# Changing a minibinder against a DUF7660 protein

The target is a bacterial DUF7660 domain-containing protein.

Target sequence: MNLTEINKIKDKNDFLAFMDWIIKDFQNNRIEWENTDLLNYFEAIQSWIGDMEGFYQNTGQTEPKEVDWRFIATILIAAKFYE

Starting binder sequence: GPPPEVKIKESGDEEKVIIIGEDPEEVIKEAKKVLKEVDPEVSEEFLKEVAEAIREAKEKKIVIFLIYKEIVVNIMVKAKGLLQVAIRFPKELR

Every structure and outcome here is a computed prediction, and none has been measured in an experiment.

## Round 1: K16→I

Q: What happens when K16, on the binder's second strand, becomes isoleucine?

A: Predicted binding is far weaker. The lysine hydrogen-bonds to target N35 and the E34 backbone and forms a salt bridge with E83. Isoleucine's side chain can do none of this, which may be why no reliable complex emerges. The starting design stays.

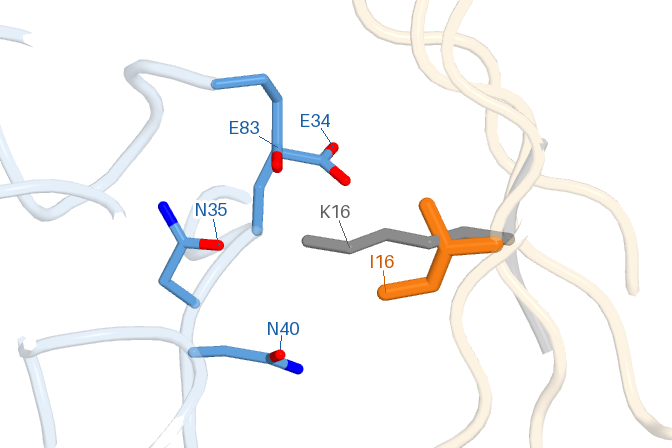
K16→I overlaid on the earlier pose, with the old side chain gray, the new one orange, and target E34, N35, N40 and E83 blue. Here and below, any dashes link polar atoms that lie close in one sampled model; the description keeps to bonds found in a majority of the models.

## Round 2: I18→F/I67→T/R88→K

Q: How do these changes on strands 2, 3 and 5 fare together?

A: The variant ranks far lower, and its placement is uncertain. Originally, binder I18 rests on target E83 and binder I67 on target I31, while binder R88 bonds to the target's I31 backbone and pairs with E34. Lysine keeps the charge but may not span both partners, though any of the three changes could be responsible.

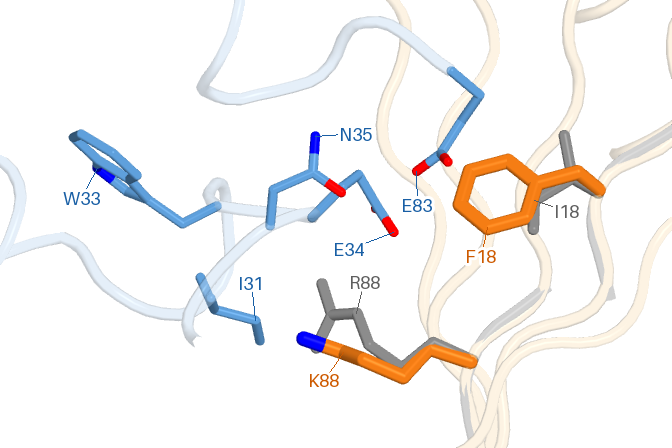
R88→K and I18→F overlaid on the earlier pose, near target I31, W33, E34, N35 and E83.

## Round 3: E10→D/I18→E/F65→L

Q: What comes of changing each of the first three strands?

A: Predicted affinity falls sharply, leaving no trustworthy pose. Beforehand, binder E10 only grazes the target, while binder I18 and F65 lie against target E83 and E32, respectively. A glutamate at 18 could repel E83, but that change is not tested alone.

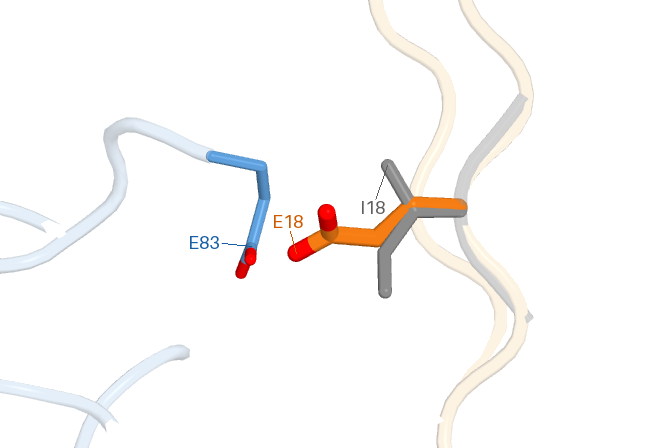
I18→E overlaid on the earlier pose, beside target E83.

## Round 4: Q84→G

Q: What if Q84, on binder strand 5, becomes glycine?

A: This is predicted to destabilize the complex greatly, and no clear binding arrangement remains. The glutamine hydrogen-bonds to the backbone of target F81 and E83 and packs against E83. Glycine removes that side chain and may also loosen the strand.

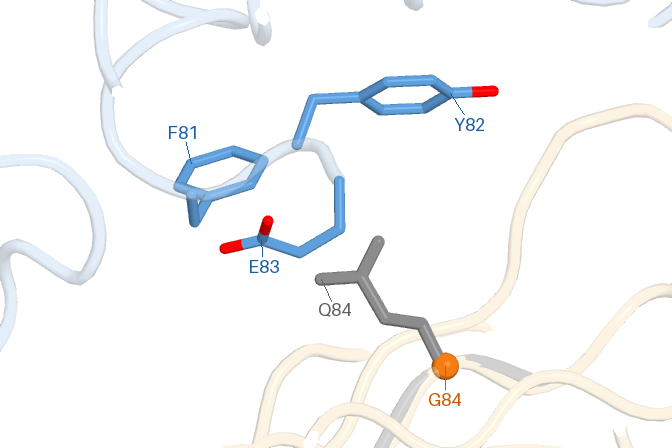
Q84→G overlaid on the earlier pose, with target F81, Y82 and E83.

## Round 5: K7→Y/S11→E/K16→F

Q: How do two aromatic rings and an acid fare on strands 1 and 2?

A: The design ranks far lower and cannot be placed with confidence. Binder K7 originally bonds to the target's E83 backbone, and binder S11 to target D37, which a glutamate might repel. Given round 1, losing the polar contacts of binder K16 could be enough by itself.

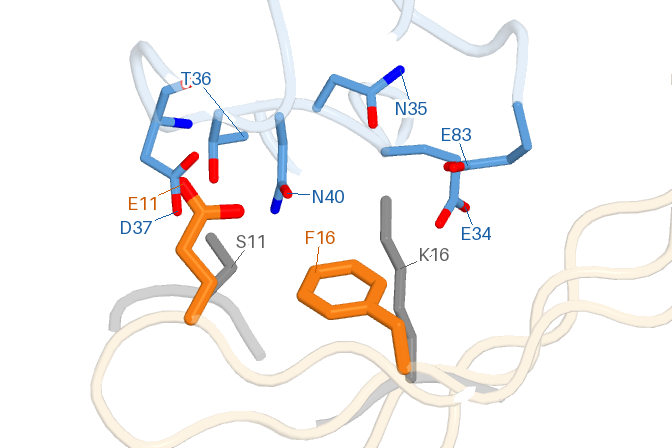
K16→F and S11→E overlaid on the earlier pose, near target E34, N35, T36, D37, N40 and E83.

## Round 6: F65→R

Q: What does arginine do in place of F65 on binder strand 3?

A: Predicted binding is far stronger, making this the best design so far. Phenylalanine touches target E32, whereas arginine lies against both I31 and E32, and its positive charge probably suits this acidic patch.

Contacts shift elsewhere too. Binder A79 gains packing on target G54, and binder K80 gains packing and a salt bridge with target E53. Binder I67 and V72 ease away from target I31, and binder N74 loses its hydrogen bond to target E34.

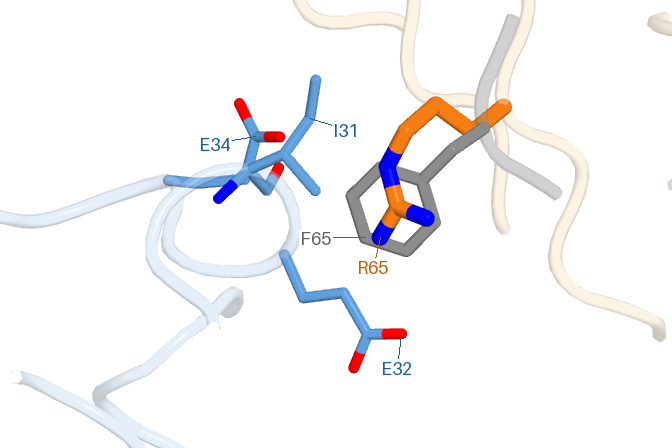
F65→R with target I31, E32 and E34.

## Round 7: K78→L/A86→E

Q: With R65 carried forward, what follows from changing binder strands 4 and 5?

A: Predicted affinity drops steeply, with no dependable pose. In the best design so far, binder K78 forms a salt bridge with target D51 and leans on Y82, while binder A86 sits at the edge of target E34. Losing a charge pair and putting an acid beside an acid are both plausible causes.

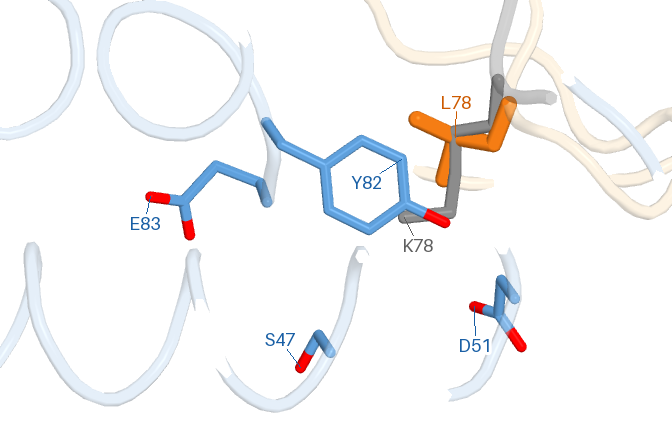
K78→L with target S47, D51, Y82 and E83.

## Round 8: K80→R/Q84→G

Q: What if the strand 5 glycine comes with an arginine in the preceding loop?

A: The pair ranks far lower. Binder K80 contacts target D51 and E53, and binder Q84 holds target F81 and E83, but neither replacement keeps a lasting contact. Binder K7 and K9 also lose their bonds to target E83. Round 4 suggests that the glycine could account for the drop.

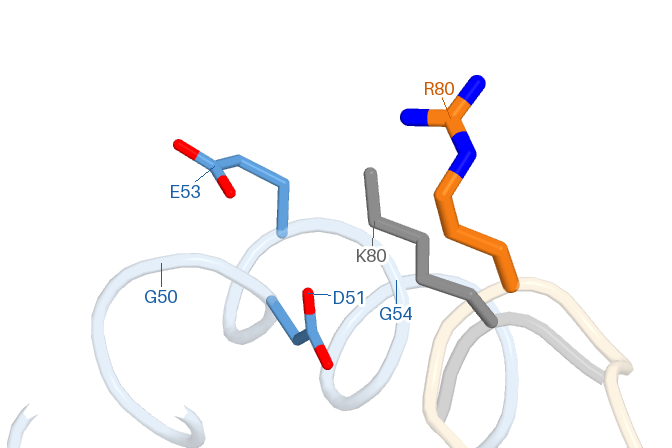
K80→R with target G50, D51, E53 and G54.

## Round 9: E10→I/V72→S

Q: What is the effect of these changes on strands 1 and 4?

A: Predicted binding is weaker. Binder position 10 only brushes the target before and after, and position 72 gives up a faint contact with target I31. Binder K80 also stops packing on target E53, but such small differences do not clearly explain the result.

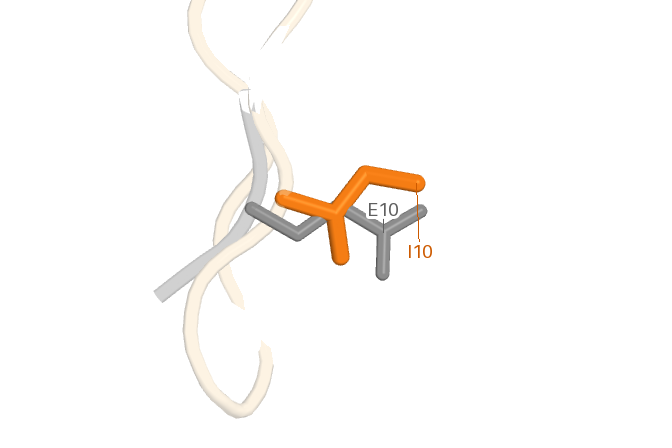
E10→I, with no target residue close enough to draw.

## Round 10: R88→M

Q: How does methionine compare with R88 on binder strand 5?

A: It ranks far lower, and the complex no longer has a well-defined pose. The arginine hydrogen-bonds to the target's I31 backbone, packs on E34 and pairs with its charge. Methionine is also long but cannot form those polar links, suggesting that they are what matters.

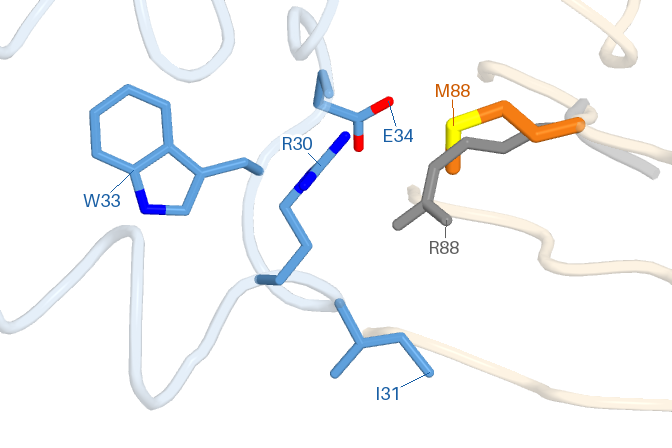
R88→M with target R30, I31, W33 and E34.

## Round 11: S11→Q/V63→K

Q: What happens with glutamine on strand 1 and lysine in a loop?

A: Predicted affinity rises, and both changes are kept. Binder S11 at this stage hydrogen-bonds to target T36. The longer glutamine bonds to target T36, N40 and the backbone of E34 and T36, and packs on N35 and T36. Binder K63 merely skims target F81, so the glutamine is the likelier contributor, though it is not tested alone. Elsewhere, binder N74 regains its bond to target E34, and binder K80 lets go of target E53.

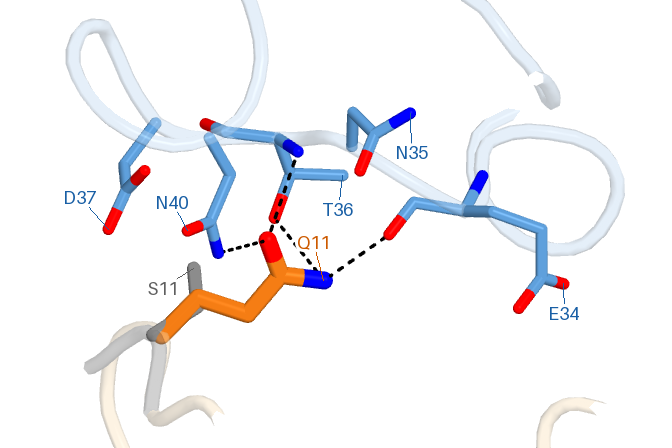
S11→Q with target E34, N35, T36, D37 and N40.

## Round 12: K16→Y/I67→T

Q: How does the binder respond to tyrosine on strand 2 and threonine on strand 3?

A: Predicted binding is much weaker, with no convincing pose. Binder I67 by now hardly meets target I31, whereas binder K16 still engages target E34, N35 and E83. As in round 1, losing the lysine is the probable cause.

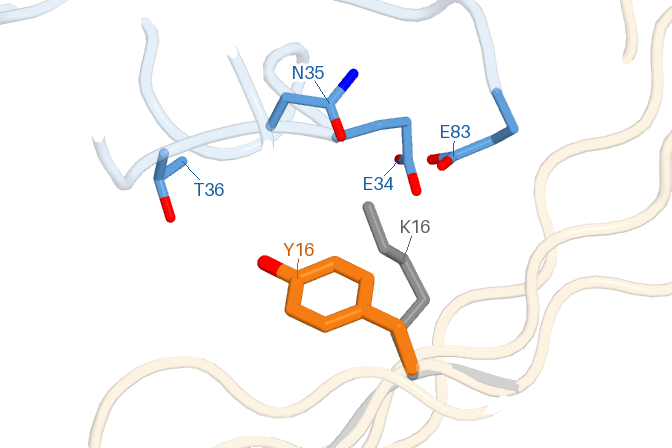
K16→Y overlaid on the earlier pose, near target E34, N35, T36 and E83.

## Round 13: E44→D/A79→G

Q: What do smaller residues do in helix 2 and the loop after strand 4?

A: They are predicted to destabilize the complex. Binder position 44 has no lasting target contact either way. At 79, glycine keeps the backbone hydrogen bonds to target N58 and Y82 but loses alanine's packing on D51, G54 and F55. That loss, or a floppier loop, may explain the decline.

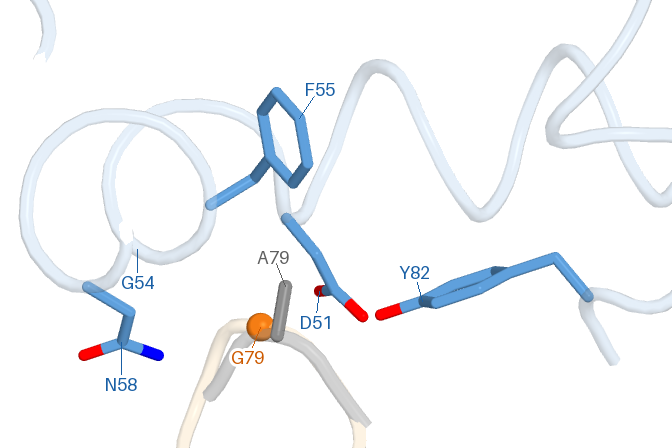
A79→G with target D51, G54, F55, N58 and Y82.

## Round 14: K78→H

Q: What if histidine replaces K78 on binder strand 4?

A: Predicted affinity falls a long way. Histidine still packs on target Y82 and adds a hydrogen bond to it, but the salt bridge to D51 disappears. Nearby contacts rearrange, with binder M76 leaving target Y82. A shorter, mostly neutral side chain seems a poor substitute here.

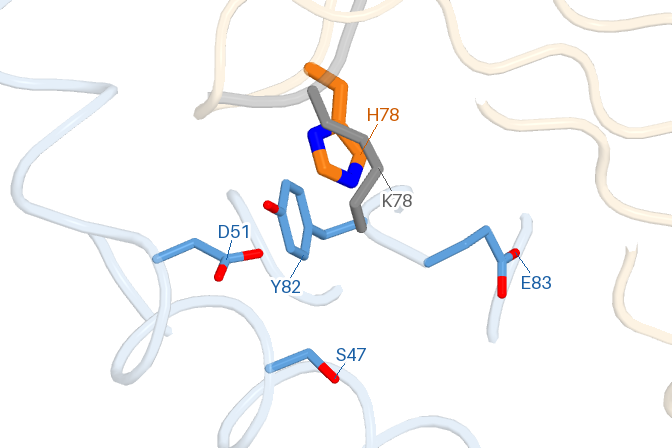
K78→H with target S47, D51, Y82 and E83.

## Round 15: K7→H

Q: How does the same swap play out at K7 on binder strand 1?

A: The variant ranks lower. Lysine hydrogen-bonds to the backbone of target E83, while histidine, perhaps for lack of reach, makes no persistent contact. A new bond from binder Q11 to the target's D37 backbone apparently does not compensate.

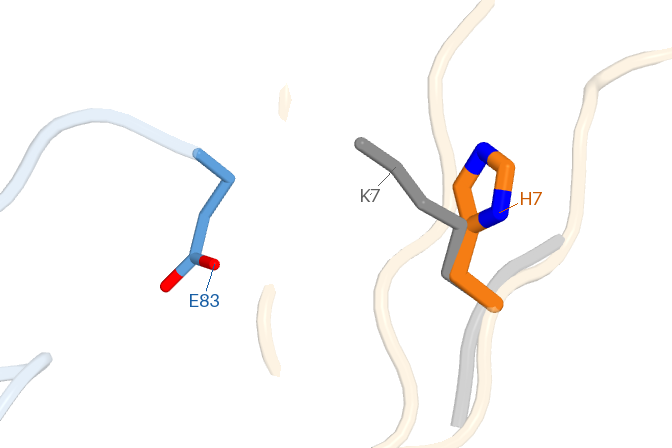
K7→H with target E83.

## Round 16: E10→W/E22→D/A79→N

Q: What results from a tryptophan on strand 1 plus two loop changes?

A: Predicted binding is stronger, and all three enter the best design so far. Binder N79 retains alanine's contacts and adds packing on target Y82. Binder W10 makes the same backbone bond to target N40 as the glutamate, and position 22 stays out of the interface. Fuller packing at 79 or less negative charge near an acidic target could help, but the effects cannot be separated.

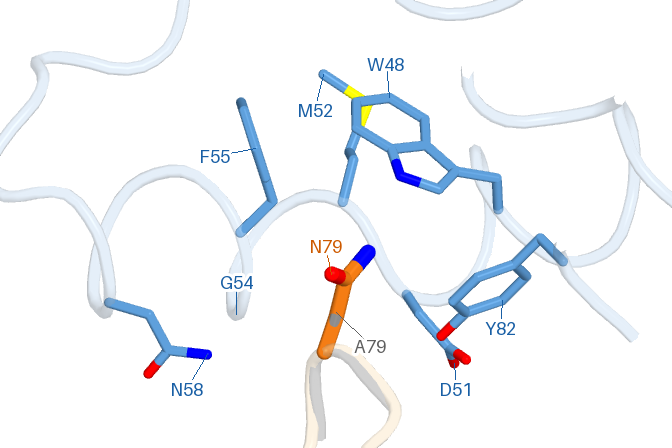
A79→N with target W48, D51, M52, G54, F55, N58 and Y82.

## Round 17: K16→N/K78→R

Q: What if lysines on strands 2 and 4 become other polar residues?

A: The design ranks far lower. Binder R78 preserves the contacts with target D51 and Y82 and adds a hydrogen bond to S47. Binder N16 hydrogen-bonds to target E34 and E83 but lacks the salt bridge and the N35 bond, and binder K9 and W10 lose contacts with target N40. Earlier rounds point toward position 16, without clearing the arginine.

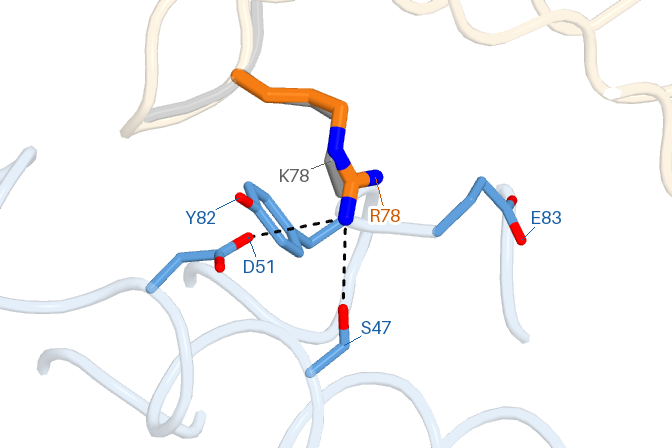
K78→R with target S47, D51, Y82 and E83.

## Round 18: N74→S/K80→F

Q: How do serine on strand 4 and phenylalanine in the following loop fare?

A: They are predicted to stabilize the complex, and both are kept. Binder S74 maintains the hydrogen bond to target E34, though without asparagine's packing. Binder F80 lies across target D51, E53 and G54, where the lysine touches only D51, and binder N79 gains a bond to that residue's backbone. The flat ring may suit the surface left open by the glycine, although neither change is tested alone.

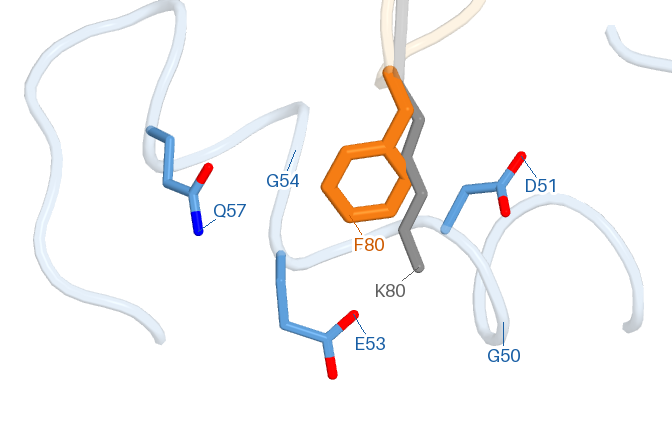
K80→F with target G50, D51, E53, G54 and Q57.

## The resulting design

The best design overall comes from round 18 and ranks far higher than the start. It carries E10→W/S11→Q/E22→D/V63→K/F65→R/N74→S/A79→N/K80→F.

Final binder sequence: GPPPEVKIKWQGDEEKVIIIGDDPEEVIKEAKKVLKEVDPEVSEEFLKEVAEAIREAKEKKIKIRLIYKEIVVSIMVKNFGLLQVAIRFPKELR

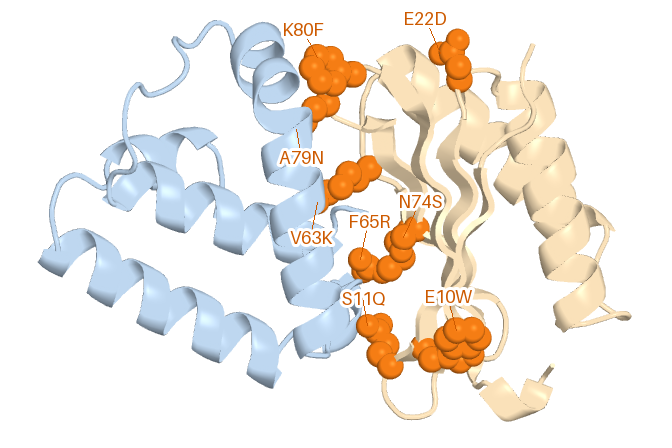
The whole final complex, with the target pale blue, the binder pale orange and the side chains that differ from the start as orange spheres.

## What this target wants from a binder

The predictions favor long, positively charged side chains facing the target's acids. Binder K9 pairs with target E43 and E83, and binder K16, R65, K78 and R88 pair with target E83, E32, D51 and E34, respectively. Arginine at 65 gives a large predicted gain by itself.

They also favor hydrogen-bond donors that reach the target's backbone, as binder K7, Q11 and Q84 do. Packing completes the modelled interface: binder I18 meets target E83, binder M76 meets target F81 and Y82, and the binder's N79 and F80 cover the target helix around D51 and G54. Support for Q11, N79 and F80 comes only from combined changes.

The predictions argue against trading binder K7, K16, K78 or R88 for neutral residues, and against glycine at 84. More tentatively, they disfavor glycine at 79 and new acids at 18 or 86, which would sit beside the target's own.